User: Which surface of the double-stranded RNA-binding domain of rice Dicer homolog 4 does this antibody Fv cover?

Target: NPMRELRELCQCHGFELGLPKPMKADGEYHVKVEVNIKSKIIICTAANRNSKAARKFAAQETLSKLKN

Starting design: VH: EVQLVQSGAEVKKPGSSVKVSCKASGGTSSLQRDSWVRQAPGQGLEWMGGIVPKYDYTNYAQKFQGRVTITADESTSTAYMELSSLRSEDTAVYYCARYEFGYPNSIRVSWGQGTLVTVSS VL: NFMLTQPHSVSESPGKTVTISCTRSSGKIGDDLLYWYQQRPGSAPTTVIYRFTYRASGVPDRFSGSIDSSSNSASLTISGLKTEDEADYYCQSLDSSNRIRVFGGGTKLTVL

Predicted complex (target, then binder):
């Protein structure tokens, strides 16, 4: 579960995780993930017709950016 | 597996500072967090602070705020903990620990061998 | 700011089962990740349990972790006790609100 992994990674590292309410546009759910690391903010978004898939993809991209 | 090797034992006078190193080898490219934990003789484990080297992001226990500085040098894979204004109650074994995230559900935690710091007048 | 309370010592015979508790003083036990560490005399700690219930690599499945929301505690259970299990055991929880880590006071396990 990528979203659970992301939440746990942020807890373990002391990063602030923001999960704004998803927006729906043109038949798709738009999910934003924000990670605040003091002087740096990482923002990832994803869209999908399925809201769970949109969350999964946004979380996976965020994990990739944090680990890269 | 990550191996953590710490610098050798030190004897210090009250009022001075100590800087303990923790060199990692065999590590992965994953995001890691280094923590410093101490253990006074006959006592339990006490968390002092930590760093996420990739982001130079530090957090400290309130008890040590202002006396401890944790840094990292990514080029040498080495973390450092410096404790100032030493007192006899700072006599302890100081450990580094590295937390690494592995997908999907594993978190690897490795510990250094410990560094005895003795503070005596 | 919360504390984690463990019994000072526990003892049990080889082959039996022991449970070591870790009780959180404020806030909910499940809100922050929790780990269990083993420390044999004269040695550095090693990780036994991460994320409340998951065994670290190489840890026998006779070691298990659990949480109980009604008592606001986590537990380490060791079945089929062996003399090599004699050690100090510490729970550690994250404190995500203050971005720090909290250790329990430690439990000395004696196998007699």
């Amino acid at each position: 579960n990528p979203m659970r992994e992301l939440r746990e990674l942020c807890q373990c590292h002391g990063f602030e995780l923001g999960l704004p309410k998803p927006m729906k546009a043109d038949g798709e759910y738009h999910v934003k993930v924000e990670v605040n690391i003091k002087s740096k903010i990482i923002i990832c978004t994803a869209a999908n017709r399925n809201s769970k898939a949109a969350r999964k993809f946004a979380a996976q991209e965020t994990l990739s950016k944090l680990k890269n | 597996e990550v191996q953590l090797v710490q610098s050798g034992a030190e004897v210090k006078k009250p009022g001075s500072s100590v800087k303990v190193s923790c060199k990692a080898s065999g590590g992965t490219s994953s995001l890691q967090r280094d923590s410093w934990v101490r253990q006074a003789p006959g006592q339990g484990l006490e968390w002092m602070g930590g760093i996420v080297p990739k982001y130079d992001y530090t957090n400290y226990a309130q008890k040590f705020q202002g006396r401890v500085t944790i840094t990292a040098d990514e080029s040498t894979s080495t973390a450092y903990m410096e404790l100032s204004s030493l007192r006899s109650e700072d006599t302890a074994v100081y450990y580094c620990a590295r937390y690494e995230f592995g997908y999907p559900n594993s978190i690897r935690v490795s510990w250094g061998q410990g560094t005895l710091v003795t503070v005596s007048s | 700011n919360f504390m984690l309370t463990q019994p000072h010592s526990v003892s049990e015979s080889p082959g039996k089962t022991v449970t070591i508790s870790c009780t959180r003083s404020s806030g909910k036990i499940g809100d922050d990740l929790l780990y269990w560490y083993q420390q044999r005399p004269g040695s550095a700690p090693t990780t036994v349990i991460y994320r409340f219930t998951y065994r670290a690599s190489g840890v026998p499945d006779r070691f298990s972790g659990s949480i109980d929301s009604s008592s606001n505690s986590a537990s380490l259970t060791i079945s089929g006790l062996k003399t090599e299990d004699e050690a100090d055991y510490y729970c550690q929880s994250l404190d995500s609100s203050n971005r720090i880590r909290v250790f329990g006071g430690g439990t000395k396990l004696t196998v007699l």

Model: It covers one face of the target's first helix, including Glu8, Leu9, Gln11, Cys12 and His13, and continues over Gly14 and Phe15 to the loop around Ile37 and the domain's C-terminal end. Numbering is sequential along each chain. All structures and binding outcomes here are a model's predictions, not measurements. The starting sequence is our initial working design.

User: What happens with heavy-chain V52I and Y55F together?

Model: Heavy-chain Val52 rests on the target's His13 and Phe15. Heavy-chain Tyr55 lies against target Phe15, Ile37, Lys40 and Ile42 and hydrogen-bonds to the Leu66 backbone. The pair is predicted to destabilize the complex greatly and is dropped. No reliable binding arrangement emerges. Losing the hydroxyl or crowding position 52 could be responsible, but this mutant cannot separate them.

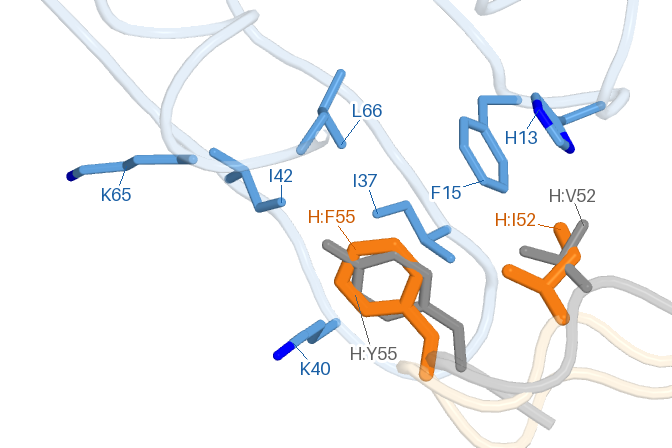
Heavy-chain V52I and Y55F, with old side chains gray, new ones orange, and target residues including His13, Phe15, Ile37 and Leu66 blue. Only one of the repeated predictions is pictured each time, with dashes for its possible hydrogen bonds; the text goes by what most predictions agree on, which may be fewer bonds.

User: What about heavy-chain L31Y?

Model: This leucine sits among the target's Leu9, His13, Leu66 and Lys67. The predicted effect is strongly negative, so leucine stays. The mutant cannot be placed on the target with confidence, perhaps because a long, rigid tyrosine does not fit a niche that suits a smaller aliphatic group.

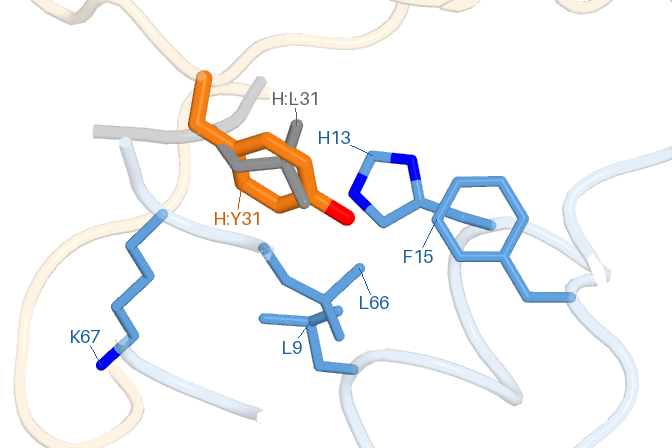
Heavy-chain L31Y beside target Leu9, His13, Leu66 and Lys67.

User: And heavy-chain Y55L with light-chain L33Q?

Model: The tyrosine covers the target's patch around Phe15 and Ile37. The leucine touches target Glu8 and bonds through its own backbone to Gln11. A large destabilization is predicted, and neither mutation is kept. The new contacts are uncertain. Both changes give up nonpolar surface, so either might contribute.

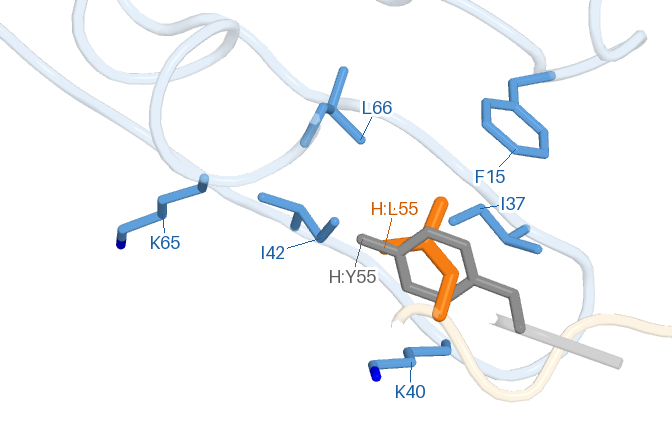
Heavy-chain Y55L with target Phe15, Ile37, Lys40, Ile42 and Leu66.

User: How does heavy-chain N105T fare?

Model: This CDR-H3 asparagine has no lasting contact with the target. Predicted stability is essentially unchanged, and the working design stands. Threonine reaches target Glu5, but that peripheral contact seems to add little.

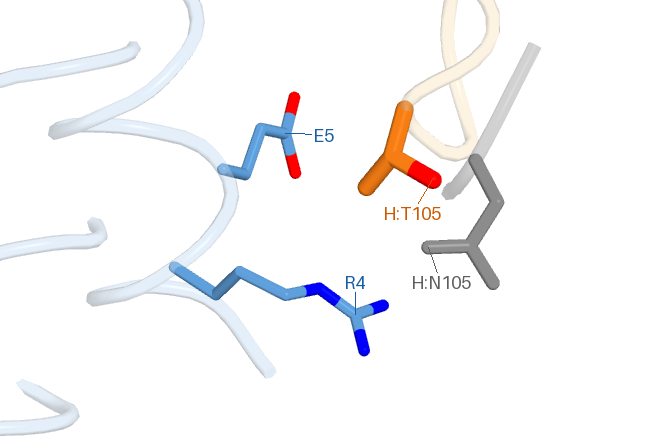
Heavy-chain N105T near target Arg4 and Glu5.

User: What does heavy-chain Y57N do?

Model: This CDR-H2 tyrosine spans the target's Gly14, Phe15, Ile37 and Lys38 and hydrogen-bonds to the Gly14 backbone. The predicted effect is about neutral, so tyrosine remains. Asparagine retains only Phe15 and Ile37. Meanwhile, heavy-chain Arg33, Tyr55 and Thr58 gain contacts with target Cys12, Leu66 and Lys38, respectively, which may offset the missing ring.

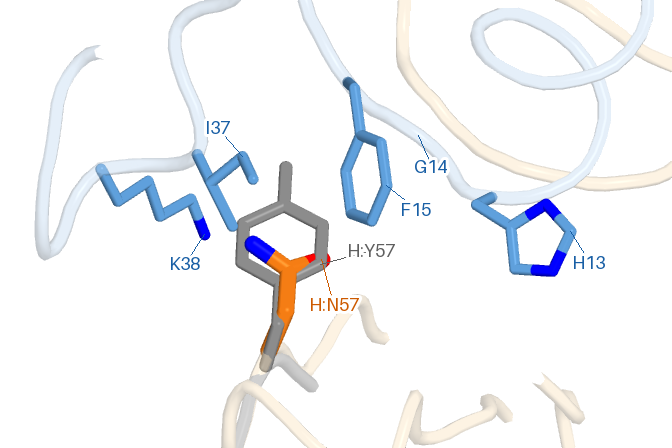
Heavy-chain Y57N beside target Gly14, Phe15, Ile37 and Lys38.

User: And heavy-chain Y57F?

Model: This removes just the hydroxyl from the tyrosine that bonds to target Gly14. The complex is predicted to be about as stable as before, and the mutation is not adopted. Phenylalanine covers the same residues without the hydrogen bond, suggesting that bond is dispensable.

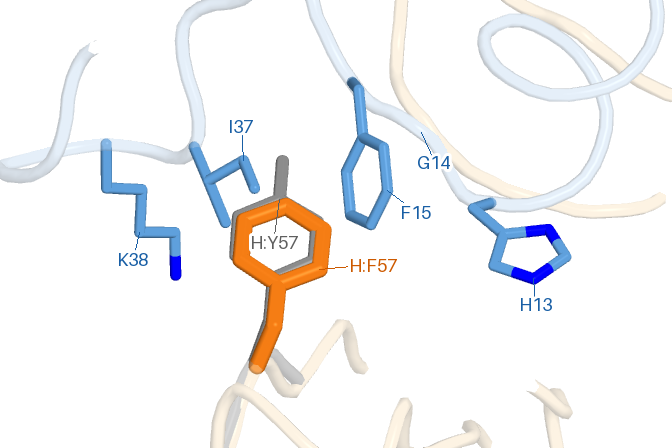
Heavy-chain Y57F with target Gly14, Phe15, Ile37 and Lys38.

User: What if heavy-chain Y57Q accompanies light-chain R101W?

Model: Besides the tyrosine over target Gly14 and Phe15, this replaces an arginine that bonds to the target's Cys12 backbone. No appreciable change is predicted, and neither is carried forward. Glutamine bonds to the backbones of target His13, Gly14 and Lys38, while tryptophan finds no steady partner. Heavy-chain Arg33 shifts its bond from target His13 to Cys12, possibly standing in for the lost arginine. Heavy-chain Leu31 lets go of target Lys67, and light-chain Leu94 of target Gln11, so gains and losses may cancel.

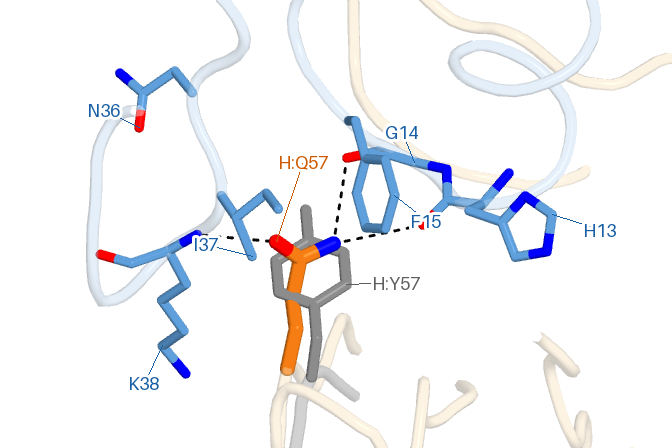
Heavy-chain Y57Q near target His13, Gly14, Phe15 and Lys38.

User: What comes of heavy-chain F101V?

Model: The ring lies along the target's helix, on Glu8, Leu9, Cys12 and His13. Predicted binding stays about level, and phenylalanine is retained. Valine reaches only Leu9, and light-chain Ser96 loses touch with target Gln11. The contacts do not explain why these losses are tolerated.

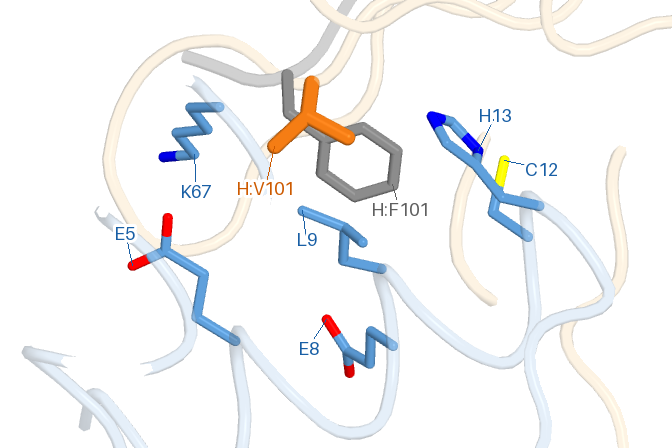
Heavy-chain F101V alongside target Glu8, Leu9, Cys12 and His13.

User: How about light-chain L33K?

Model: This is the leucine that leans on target Glu8 and bonds through its backbone to Gln11. Lysine is predicted to destabilize the complex severely and is discarded. No dependable pose results, although a positive charge near glutamate might look attractive. The site may need a nonpolar side chain, which would also fit the earlier mutant containing L33Q.

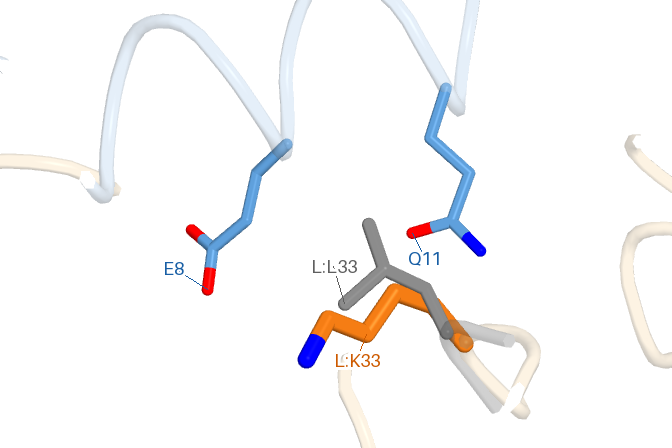
Light-chain L33K beside target Glu8 and Gln11.

User: And light-chain R51S?

Model: The arginine forms a salt bridge with target Glu8 but also sits near the target's positive Arg4. The predicted effect is negligible, leaving the working design as it is. Serine only grazes Glu8, and light-chain Arg99 gains a bond to the target's Gly14 backbone. Removing an attraction and a repulsion together may roughly balance out.

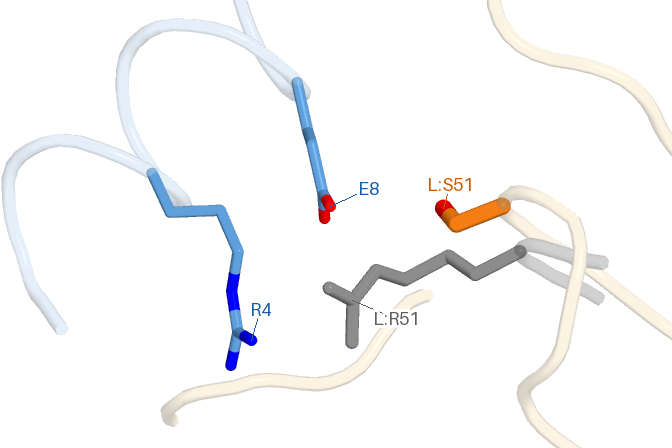
Light-chain R51S with target Arg4 and Glu8.

User: What follows from heavy-chain Y103I?

Model: This tyrosine just brushes target Glu5. The mutation is predicted neither to stabilize nor to destabilize the complex appreciably, and it is set aside. Isoleucine makes no persistent contact, and there is probably little to lose here in this design.

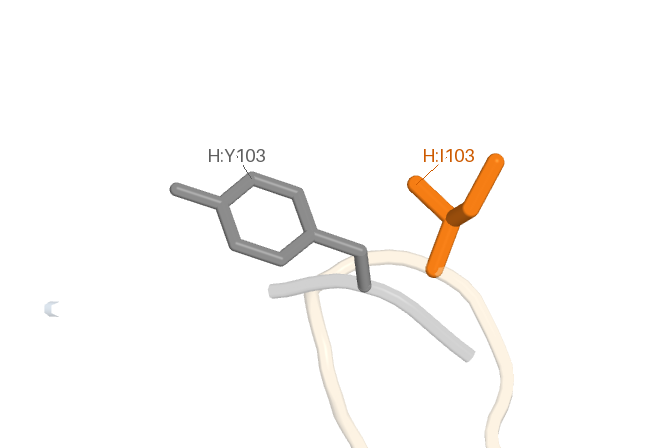
Heavy-chain Y103I, with the old binder laid onto the new pose and no target residue close enough to draw.

User: What about heavy-chain Q32Y?

Model: This CDR-H1 glutamine has only glancing contact with target His13. The predicted effect is strongly positive, and the mutant becomes the working design. Tyrosine also hardly reaches His13, while light-chain Leu94 loses target Cys12 and light-chain Ser96 loses target Gln11, so the contacts do not explain the gain. One possibility is that the ring steadies the loop carrying heavy-chain Leu31 and Arg33.

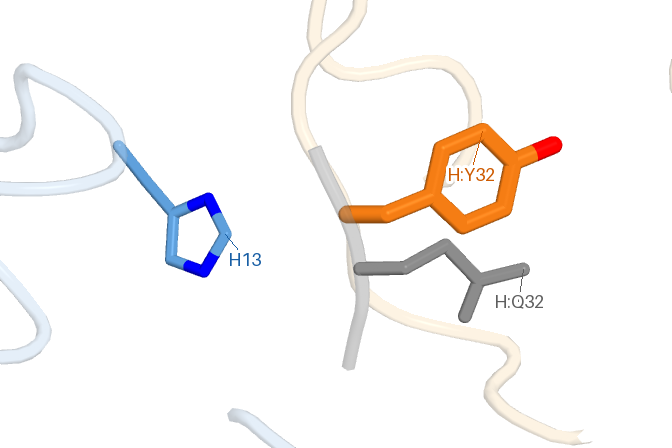
Heavy-chain Q32Y near target His13.

User: And heavy-chain Y32D from there?

Model: The tyrosine only skims target His13. Aspartate is predicted to destabilize the complex, so tyrosine stays. Direct contact remains marginal. Heavy-chain Tyr55 and Tyr103 lose target Ile42 and Glu5, respectively, while other binder residues gain contacts with target Cys12, His13 and Gly14. Since glutamine and aspartate both trail tyrosine, an aromatic ring may support this loop better than a polar or charged group.

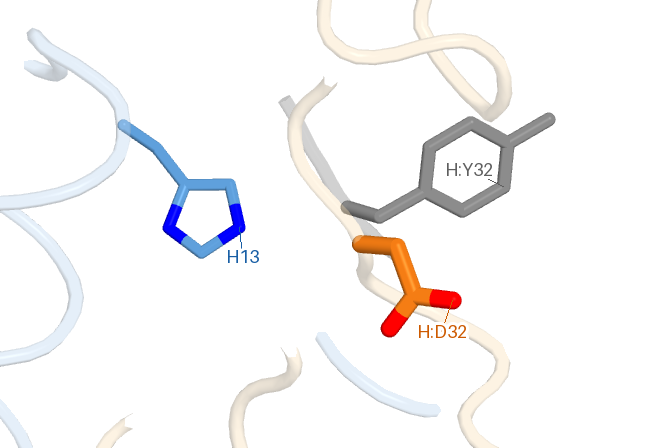
Heavy-chain Y32D near target His13.

User: How do heavy-chain Y57N and light-chain L94Y do together?

Model: The heavy-chain tyrosine still spans target Gly14, Phe15, Ile37 and Lys38, and the light-chain leucine touches target Gln11. The pair is predicted to stabilize the complex, and both enter the working design. Asparagine contacts target Phe15 and Ile37 and bonds to the Ile37 backbone, while the new tyrosine covers Gln11 and Cys12. Light-chain Asp32 gains a hydrogen bond to target Gln11 and heavy-chain Phe101 meets target His13, though heavy-chain Leu31 and Tyr55 lose target Leu9 and Ile42, respectively. Fuller coverage of the helix may help. Y57N alone is neutral in the starting design, but that design lacks Q32Y, so neither mutation can take sole credit.

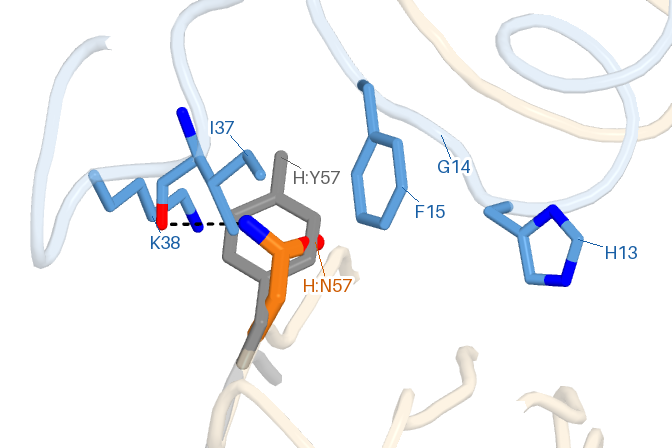
Heavy-chain Y57N among target Gly14, Phe15, Ile37 and Lys38.

User: What happens with heavy-chain Y55R and light-chain R51K?

Model: The tyrosine rests on target Phe15, Ile37 and Lys40 and bonds to the Leu66 backbone, while the arginine pairs with target Glu8 near Arg4. The predicted effect is sharply negative, and both are rejected. There is no trustworthy pose to inspect. Because serine is tolerated at light-chain position 51, suspicion falls on placing arginine on a hydrophobic patch beside target Lys40, though that mutation is not isolated.

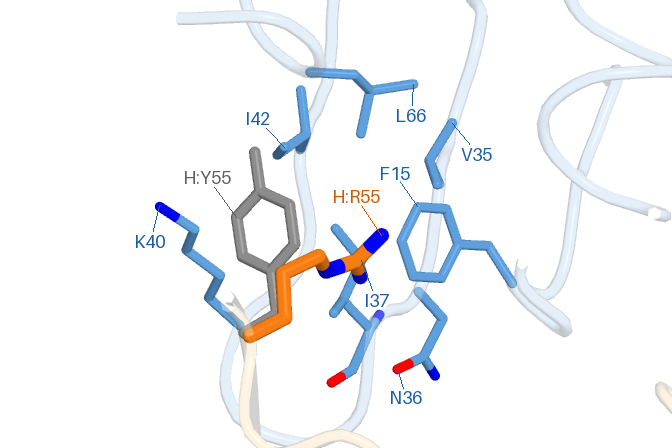
Heavy-chain Y55R, with the mutant laid onto the earlier design's pose, near target Phe15, Ile37, Lys40 and Leu66.

User: Which design comes out best overall?

Model: The one carrying heavy-chain Q32Y and Y57N with light-chain L94Y. Its complex is predicted to be far more stable than the starting one, with a confidently modelled interface.

Final design: VH: EVQLVQSGAEVKKPGSSVKVSCKASGGTSSLYRDSWVRQAPGQGLEWMGGIVPKYDNTNYAQKFQGRVTITADESTSTAYMELSSLRSEDTAVYYCARYEFGYPNSIRVSWGQGTLVTVSS VL: NFMLTQPHSVSESPGKTVTISCTRSSGKIGDDLLYWYQQRPGSAPTTVIYRFTYRASGVPDRFSGSIDSSSNSASLTISGLKTEDEADYYCQSYDSSNRIRVFGGGTKLTVL

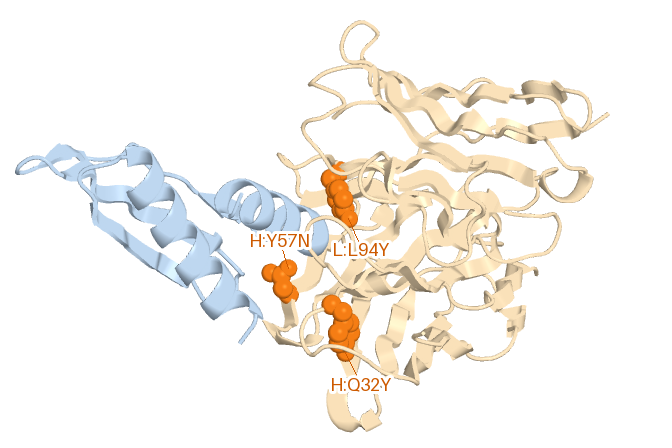
The whole final complex, with the target pale blue, the binder pale orange, and side chains that differ from the start as orange spheres.

User: What does this target want from a binder?

Model: The predictions favor nonpolar cover around the target's His13, Phe15 and Ile37, edged with hydrogen bonds to exposed backbone. On the heavy chain, that means leucine at 31, tyrosine at 32 despite its slight direct contact, and probably tyrosine at 55 with valine at 52, although the evidence for those two comes only from paired mutations. On the light chain, they favor leucine at 33 beside target Glu8, and tyrosine at 94 over target Gln11 and Cys12 in combination with heavy-chain Asn57.

Heavy-chain positions 57, 101, 103 and 105 and light-chain positions 51 and 101 appear more forgiving, so extensive contact alone does not make a residue essential. The predictions argue against a bulky ring at heavy-chain 31, aspartate at heavy-chain 32, replacing heavy-chain Tyr55, and putting lysine at light-chain 33 merely because an opposite charge lies nearby.